# Swapping residues in a nanobody against a DUF1330 protein

The target is a DUF1330 domain-containing protein from Pseudomonadota.

Target sequence: MLKNKAAYLLFSFSQSENMKGFGTYARIADVILKKFGGELIIAGANASSISTFEGCWPAETGLSMIQFPSRQHLEDFWNCTEYQEIIEMRTNILKPNFTIGFSNK

Starting nanobody, numbered sequentially along the chain: QLQLVETGGGLVKPGGSLRLSCVVSGFTISTSVMAWVRQAPGKELEWVSSILQKSGFTYYEDSVKGRFTISTDNAKNTLYLQMSSLKPEDTAVYYCARAGGYDGSGGNYHWGQGTQVTVSS

Here is the predicted structure of the unmutated complex.
């Protein structure tokens, strides 16, 4: 079904001690991602909800995942002027560990 | 030194209008994401509106959409909030804020002293 063409933006982050302004980023980002069909399917899983079975997961590091209808939708979202304009609002609050896109296939 | 100075607040009846101004010095707003936030008595800060100066897009909290308009005059380095159809629930101190920018200046929000808006019959 849609899973064979769906794409996922997976990102990991550490939280800044100062979360001031995150609500503003989140509201704007939600409007933008919806223009590209994005849906936040994992919203900030943290250490209490993350089990490490192999490898290392950095302490106090979170995880979020957004589903998009296609890889093209994901890439258009990431590269659009509006999102690029607010990206530092996020990265100064949720310090990126990694951000990757992938598709199911 | 970075300064943001809000003016234009006051007492107004429900249904009235006000235009808030924010004169900025110490940075150029034309390269920034600018915002209005507000704090009602006894409540947390609430985001009201933002303008993304590079793309030109504007964003509004649902409760103010259609009633408030954010704008800038880049030549005067000034941010505005035109408020109309004001309601008692709009009563708050309104702050002008710089969000993080693309120039790498950091993500800390800076805001001024605020301007009081009171909507009361």
């Amino acid at each position: 079904m849609l899973k064979n063409k769906a794409a996922y933006l997976l990102f990991s982050f550490s939280q800044s001690e100062n979360m001031k302004g995150f609500g503003t980023y989140a509201r704007i980002a939600d409007v933008i991602l919806k223009k590209f069909g994005g849906e936040l399917i994992i919203a900030g899983a943290n250490a209490s909800s993350i089990s490490t079975f192999e490898g290392c997961w950095p302490a106090e590091t979170g995880l979020s995942m957004i589903q998009f209808p296609s890889r093209q939708h994901l890439e258009d979202f990431w590269n659009c002027t509006e999102y690029q304009e607010i990206i530092e609002m996020r990265t100064n609050i949720l310090k990126p560990n990694f951000t990757i896109g992938f598709s199911n296939k | 030194q970075l300064q943001l100075v809000e003016t234009g607040g006051g007492l107004v009846k429900p249904g009235g209008s006000l235009r808030l101004s924010c004169v900025v010095s110490g940075f150029t707003i034309s390269t920034s994401v600018m915002a209005w936030v507000r704090q009602a008595p006894g409540k947390e800060l609430e985001w009201v509106s933002s303008i993304l100066q590079k793309s030109g897009f504007t964003y509004y909290e649902d409760s103010v959409k259609g009633r408030f308009t954010i704008s800038t005059d880049n030549a005067k380095n000034t941010l505005y909030l035109q408020m109309s159809s004001l309601k008692p629930e709009d009563t708050a101190v309104y702050y002008c804020a710089r969000a993080g920018g693309y120039d790498g200046s950091g993500g800390n929000y800076h805001w001024g002293q605020g301007t009081q808006v009171t909507v009361s019959s």

All structures and binding outcomes here are computed predictions, and none has been measured.

## Trial 1: Ser55→Leu

In the starting nanobody, our first baseline, CDR2 residue Ser55 rests against target Thr81 and hydrogen-bonds to target Glu85 through backbone and side chain. Swapping it for leucine gives a predicted loss, so serine stays. The variant cannot be placed reliably on the target, perhaps because leucine adds bulk and has no hydroxyl to offer the glutamate.

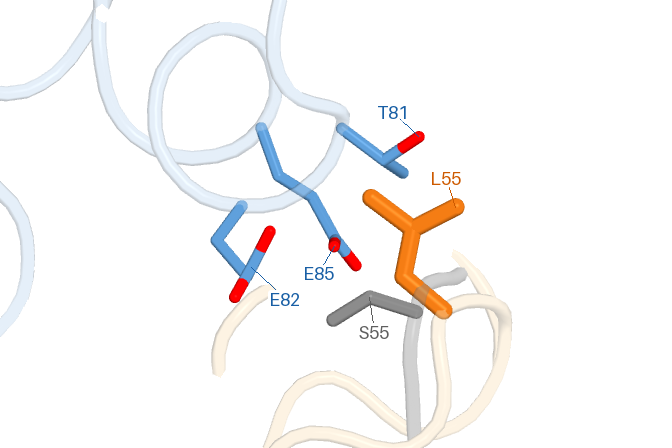
Ser55→Leu on the earlier pose, with the old side chain gray, the new one orange and target Thr81, Glu82 and Glu85 blue. These views use one predicted model apiece and draw its polar contacts as dashes; a bond that most other predictions lack is treated as absent in the text.

## Trial 2: Ile29→Val/Ala99→Leu/Gly104→Phe

Ala99 in CDR3 touches target Met89, while Ile29 in CDR1 and Gly104 in CDR3 have no lasting partner. The variant scores level with the baseline and is set aside.

Val29 stays clear of the target, Leu99 keeps the methionine contact, and Phe104 reaches target Gly21 and Thr24. Binder Trp47 gains target Ile28, but binder Tyr109 loses Thr24, so the changes may offset one another.

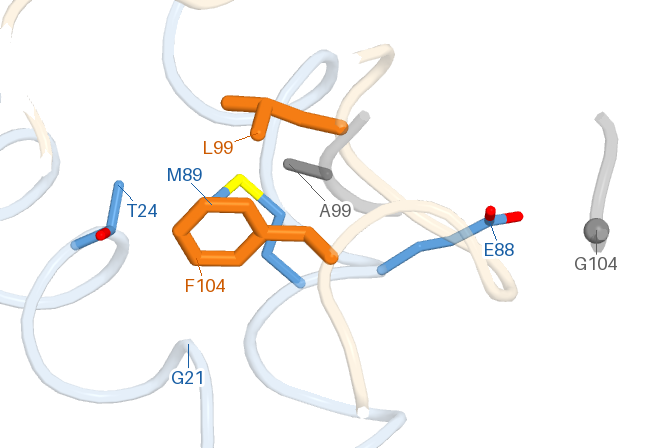
Ala99→Leu/Gly104→Phe beside target Gly21, Thr24, Glu88 and Met89.

## Trial 3: Gly100→Ser

Gly100 in CDR3 only grazes target Met89. With serine the prediction hardly moves, and the baseline stands. Ser100 brushes target Glu85 and Met89 but is probably too short to engage either.

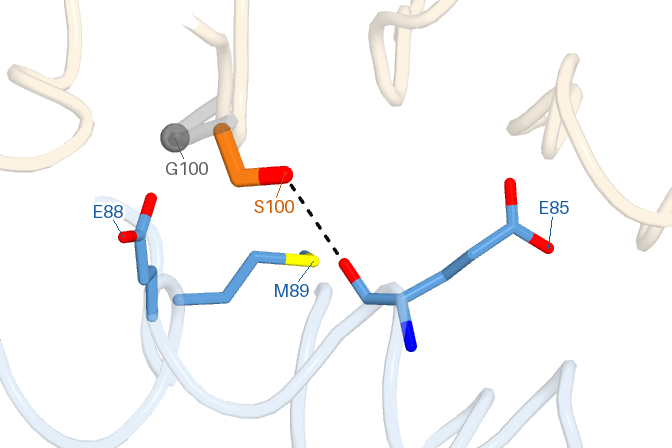
Gly100→Ser near target Glu85, Glu88 and Met89.

## Trial 4: Tyr59→Lys/Tyr102→Met/Tyr109→Glu

Tyr59 in CDR2 covers target Ile28, Val31 and Ile32. In CDR3, Tyr102 skims target Glu85 and Glu88, while Tyr109 lies against target Lys20, Gly21 and Thr24 and hydrogen-bonds to the Gly21 backbone.

Together the swaps score below the baseline and are dropped. No dependable binding mode emerges. Putting lysine's charge on a hydrophobic patch is a plausible cause, though this trial cannot separate the swaps.

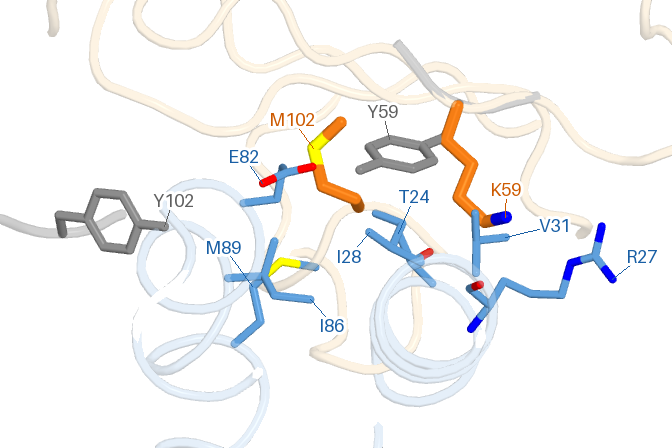
Tyr59→Lys/Tyr102→Met on the earlier pose, with target residues including Ile28, Val31 and Met89.

## Trial 5: Leu52→Lys

Leu52 in CDR2 nestles against Glu82, Glu85 and Ile86 on a target helix. Lysine brings a predicted loss and is not kept. The modelled complex becomes uncertain. Although the nearby glutamates could welcome a positive charge, a long, charged side chain may fit poorly in the space beside Ile86.

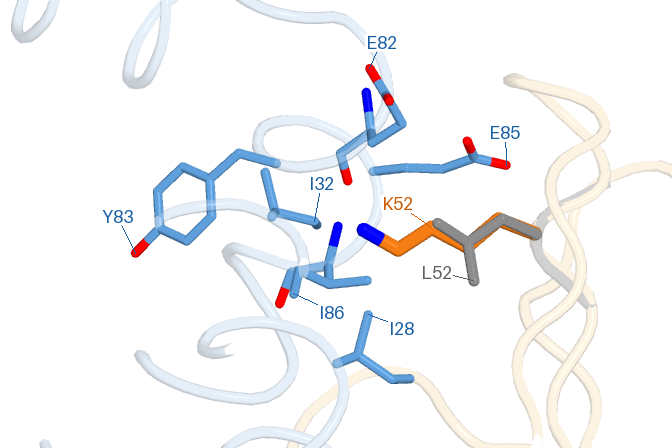
Leu52→Lys on the earlier pose, among target residues including Ile28, Glu82, Glu85 and Ile86.

## Trial 6: Asn108→Leu

Asn108 in CDR3 makes glancing contact with target Asn18. The swap scores about even, leaving the baseline as it is. Leu108 just reaches target Lys20, which binder Tyr109 gives up. Leucine probably buries too little surface here to matter.

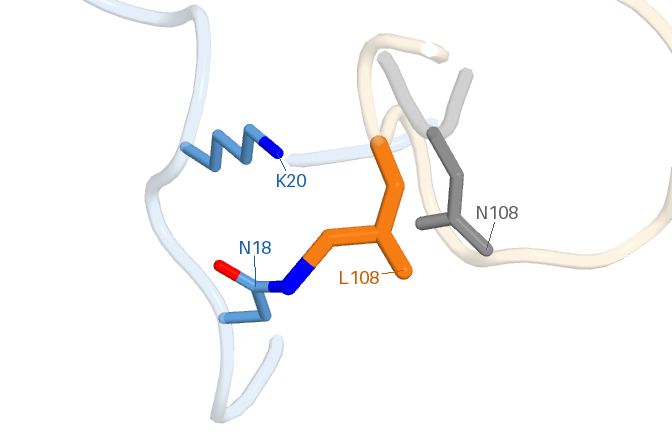
Asn108→Leu near target Asn18 and Lys20.

## Trial 7: Ser50→Lys/Leu52→Pro/Tyr109→Phe

In CDR2, Ser50 lightly touches target Thr24 and Ile28, and Leu52 meets target Glu82, Glu85 and Ile86. Tyr109 in CDR3 lies on target Lys20, Gly21 and Thr24, with a hydrogen bond to Gly21.

A predicted loss rules the set out. The variant has no trustworthy placement. Lysine may crowd the interface, proline may distort CDR2, and phenylalanine lacks tyrosine's hydroxyl, but none can be singled out.

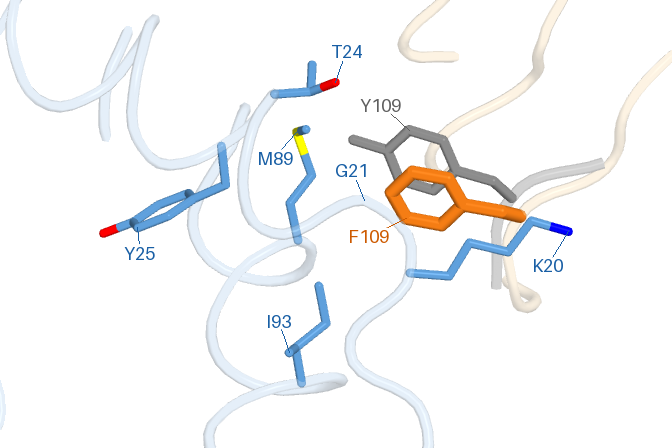
Tyr109→Phe on the earlier pose, with target residues including Lys20, Gly21 and Thr24.

## Trial 8: Val33→Ala

Val33 in CDR1 leans on target Met89. Alanine scores on a par with it and is not adopted. The smaller residue only grazes Met89, and the nanobody shifts, parting its Ser55 from target Thr81 and its Tyr109 from target Lys20. These packing contacts appear dispensable in this baseline.

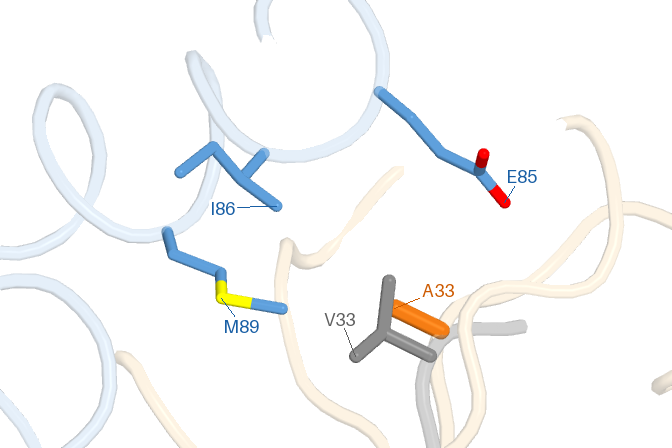
Val33→Ala beside target Glu85, Ile86 and Met89.

## Trial 9: Tyr102→Lys

Tyr102 in CDR3 sits at the fringe of target Glu85 and Glu88. Lysine makes no real difference to the prediction, so the baseline holds. It only skims Glu88, with no salt bridge to reward its charge.

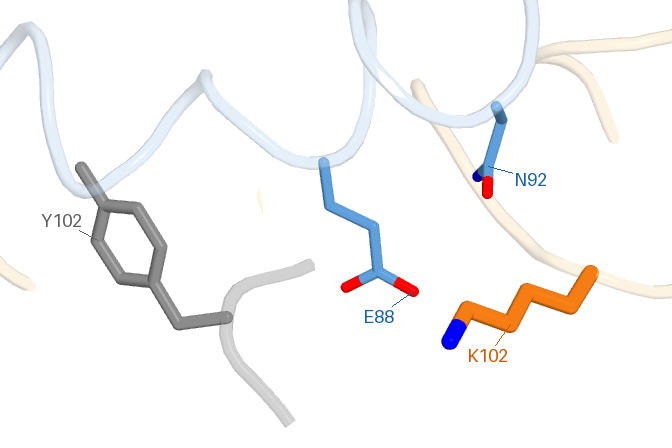
Tyr102→Lys near target Glu88 and Asn92, with the old binder laid onto the new pose.

## Trial 10: Tyr102→Gly

The same tyrosine, in faint contact with target Glu85 and Glu88, now loses its side chain altogether. The result is a predicted gain, and Gly102 enters the baseline.

Glycine makes no persistent contact, so its contacts do not explain the gain. Since lysine changed little, glycine's backbone freedom may be what helps CDR3 settle.

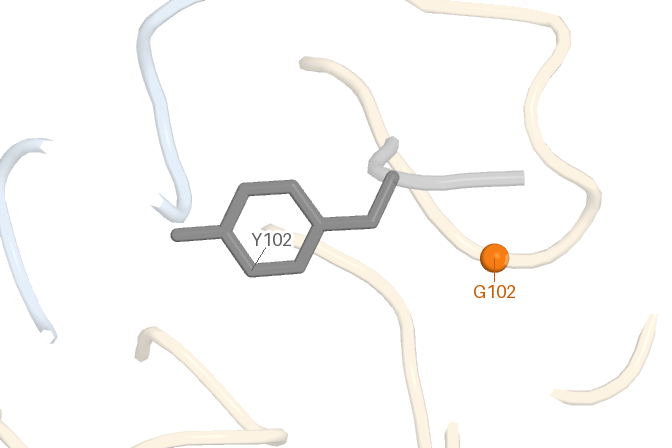
Tyr102→Gly with the old binder laid onto the new pose and no target residue close enough to draw.

## Trial 11: Phe57→Arg/Tyr59→Ala/Gly106→His

In CDR2, Phe57 rests on target Glu82 and Tyr59 on target Ile28, Val31 and Ile32. Gly106 in CDR3 makes a backbone hydrogen bond to target Asn92.

This variant scores far below the baseline and is discarded. Its position on the target is unresolved. Stripping the aromatic rings from CDR2 may uncover hydrophobic surface, though histidine could also disturb CDR3.

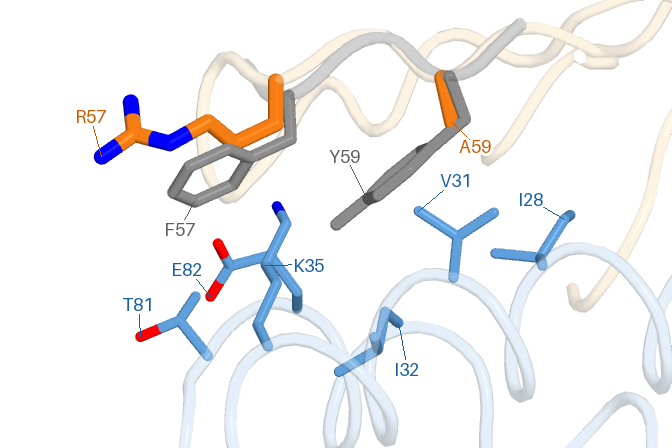
Phe57→Arg/Tyr59→Ala with target Ile28, Val31, Ile32, Lys35, Thr81 and Glu82.

## Trial 12: Gln53→Gly/Ala99→Leu/Gly100→Phe

Gln53 in CDR2 hydrogen-bonds through its backbone to target Glu85. In CDR3, Ala99 now only brushes target Thr24 and Met89, and Gly100 grazes Met89. The combination scores above the baseline, and all three swaps carry forward.

Gly53 keeps the backbone bond. Leu99 presses against target Thr24 and Met89, and Phe100 against target Glu88 and Met89. Binder Tyr59 adds a hydrogen bond to target Glu82, while binder Ser50 and Leu52 leave target Ile28. Fuller packing around Met89 is a likely reason, but no single swap earns the credit, and Leu99 was also in the neutral set of trial 2.

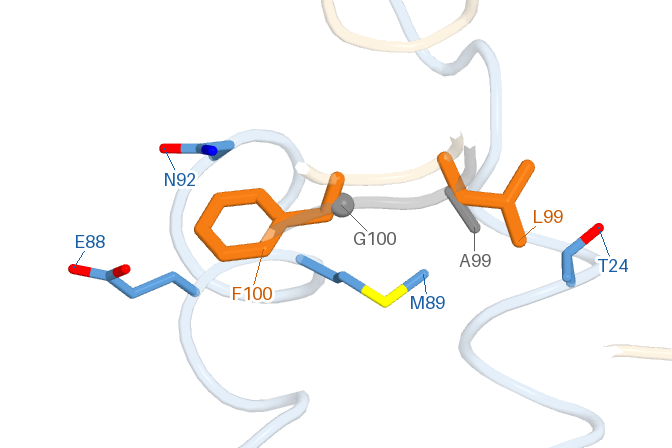
Ala99→Leu/Gly100→Phe beside target Thr24, Glu88, Met89 and Asn92.

## Trial 13: Ser105→Pro

Ser105 in CDR3 has no regular partner on the target. Proline leaves the prediction essentially unchanged and is not retained. It finds no partner either, and the loop seems to tolerate its stiffness.

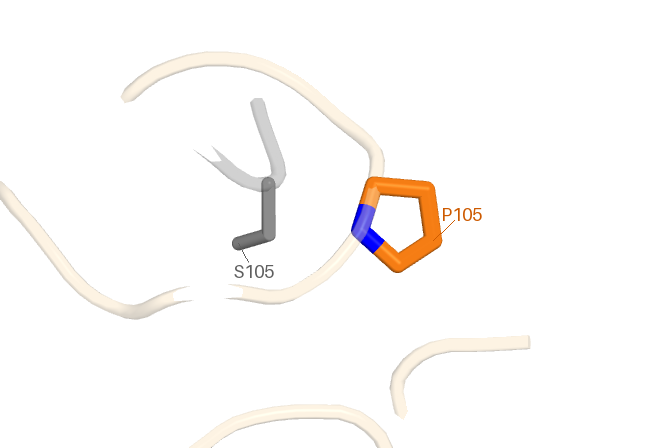
Ser105→Pro, with no target residue near enough to show.

## Trial 14: Leu52→Gly/Phe100→Arg/Tyr109→Asp

Leu52 in CDR2 contacts target Glu82, Glu85 and Ile86. In CDR3, Phe100 covers target Glu88 and Met89, and Tyr109 touches target Lys20 and Gly21. These swaps yield a predicted gain and join the baseline.

Arg100 forms a salt bridge with target Glu88 and a backbone hydrogen bond to target Asn92. Gly52 only skims Glu85, and Asp109 disengages. The nanobody shifts, bringing its Val33, Trp47 and Ser55 against target Glu85, Ile28 and Glu82 respectively. Its Tyr59 loses the bond to Glu82, and its Leu99 leaves target Thr24.

Charge pairing may drive the gain, with glycine making room for the shift, but the swaps are not tested separately.

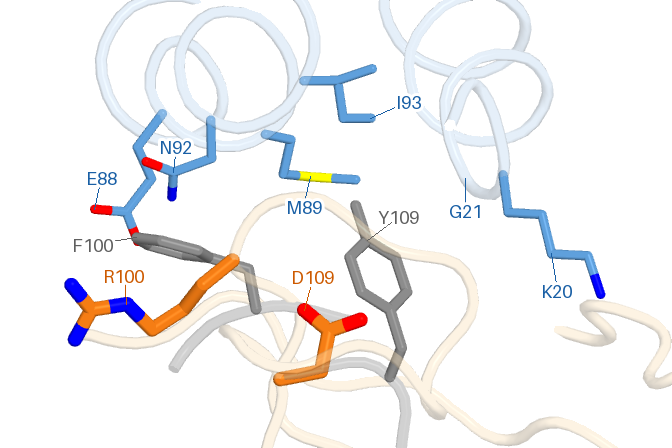
Phe100→Arg/Tyr109→Asp with target residues including Lys20, Gly21, Glu88 and Asn92.

## Trial 15: Phe57→Leu/Tyr59→Arg/Arg100→Asn

Binder Phe57 now lies against target Lys35 and Glu82, and binder Tyr59 still covers target Ile28, Val31 and Ile32. Arg100 in CDR3 bonds to target Glu88 and Asn92.

The predicted loss is large, and the baseline stays. No convincing complex forms in the model. The likely costs are a lost salt bridge, lost aromatic packing and a charge on the hydrophobic patch, in unknown proportions.

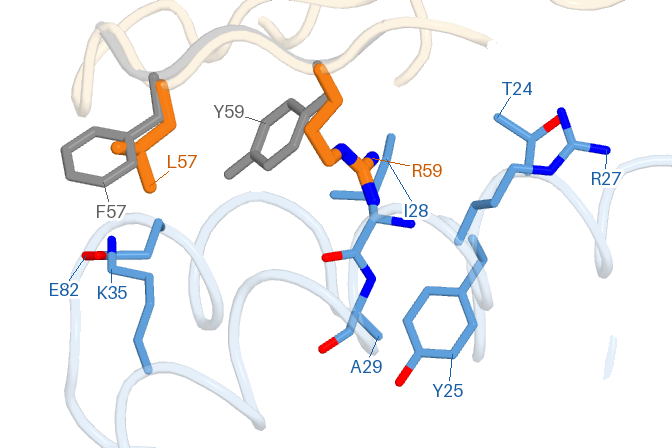
Phe57→Leu/Tyr59→Arg on the earlier pose, with target residues including Arg27, Ile28, Lys35 and Glu82.

## Trial 16: Leu99→Gly

Leu99 in CDR3 sits against target Met89. Glycine scores below the baseline, so leucine remains. Gly99 scarcely reaches Met89, and target Glu85 loses both its hydrogen bond from binder Gly53 and its packing with binder Lys54. This lone swap suggests that leucine's bulk also helps keep CDR2 seated.

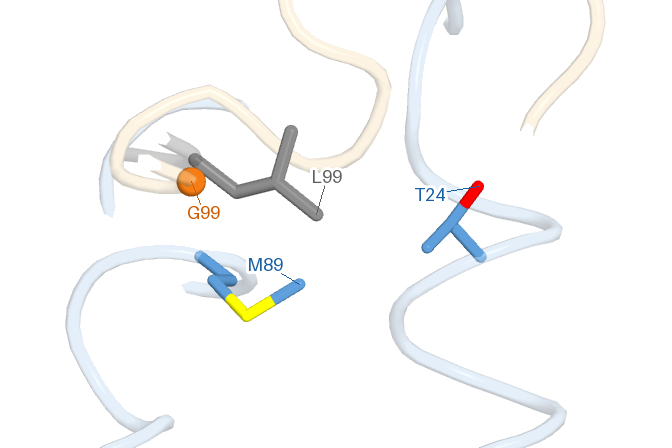
Leu99→Gly beside target Thr24 and Met89.

## Trial 17: Gly52→Leu/Arg100→Gly/Gly102→Tyr

These swaps restore starting residues. Binder Gly52 grazes target Glu85, Arg100 bonds to target Glu88 and Asn92, and Gly102 now brushes target Lys20, Gly21 and Ile93. The variant scores far below the baseline and is rejected.

Leu52 regains target Glu82, Glu85 and Ile86, and binder Tyr59 bonds to Glu82 again. However, Gly100 only skims target Met89, Tyr102 only skims Asn92, and the packing that binder Val33, Trp47 and Ser55 gained in trial 14 disappears. Losing the salt bridge and undoing trial 10 probably both contribute.

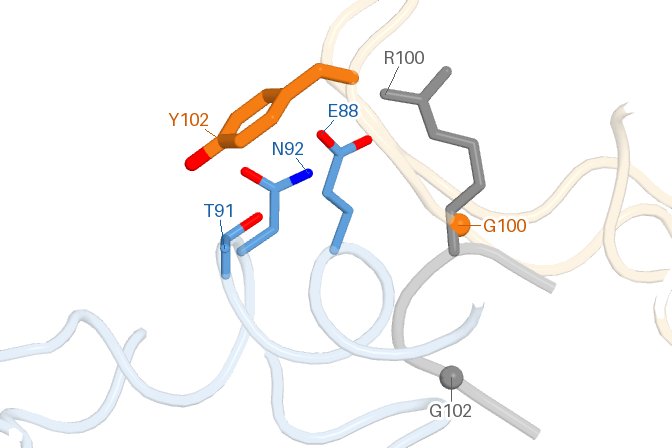
Arg100→Gly/Gly102→Tyr near target Glu88, Thr91 and Asn92, with the old binder laid onto the new pose.

## Trial 18: Thr28→Ser

The binder's Thr28, in CDR1, has no sustained contact with the target. Serine produces a predicted gain and is kept. It makes no lasting contact either, and binder Trp47 loses target Ile28, so the contacts leave this gain unexplained.

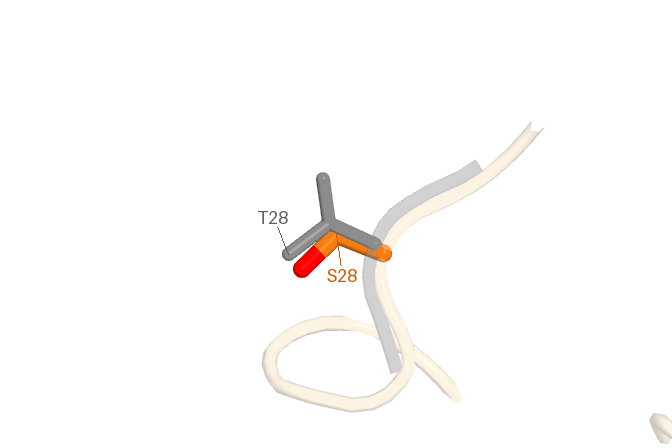
Thr28→Ser, with no target residue close enough to appear.

## The final design

The best design comes from trial 18 and scores far above the start, with a confidently predicted interface. It carries Thr28→Ser/Leu52→Gly/Gln53→Gly/Ala99→Leu/Gly100→Arg/Tyr102→Gly/Tyr109→Asp.

Final sequence: QLQLVETGGGLVKPGGSLRLSCVVSGFSISTSVMAWVRQAPGKELEWVSSIGGKSGFTYYEDSVKGRFTISTDNAKNTLYLQMSSLKPEDTAVYYCARLRGGDGSGGNDHWGQGTQVTVSS

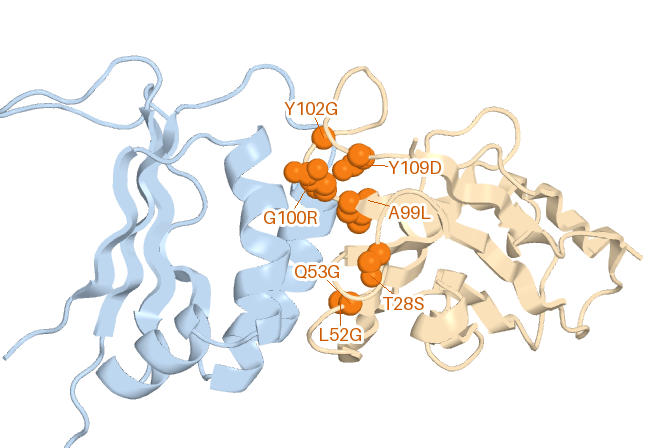
The final complex, with the target pale blue, the binder pale orange and side chains that differ from the start as orange spheres.

## What this target wants from a binder

The predictions favor a binder that spans two helical surfaces. On the acidic one, the backbone of binder residues 53 to 55 and the small hydroxyl side chain of Ser55 hold target Glu85. Hydrophobic binder residues Val33 and Leu99 meet target Met89, with bulk appearing to matter more at 99. A long, positive side chain at binder position 100 pairs with target Glu88, although its benefit is seen only alongside other swaps.

On the other surface, the models favor aromatic binder residues: Tyr59 over target Ile28, Val31 and Ile32, Phe57 between target Lys35 and Glu82, and framework Trp47 against target Thr24 and Arg27. Elsewhere in the binder they favor glycine at 102 and serine at 28, and accept glycine at 52 and 53.

The predictions argue against leucine at binder position 55, lysine at 52 and glycine at 99. Every combination that replaces binder Phe57, Tyr59 or Arg100 also gives a predicted loss. An acidic neighborhood alone does not justify a positive charge, which is favored here only where it forms a modelled salt bridge.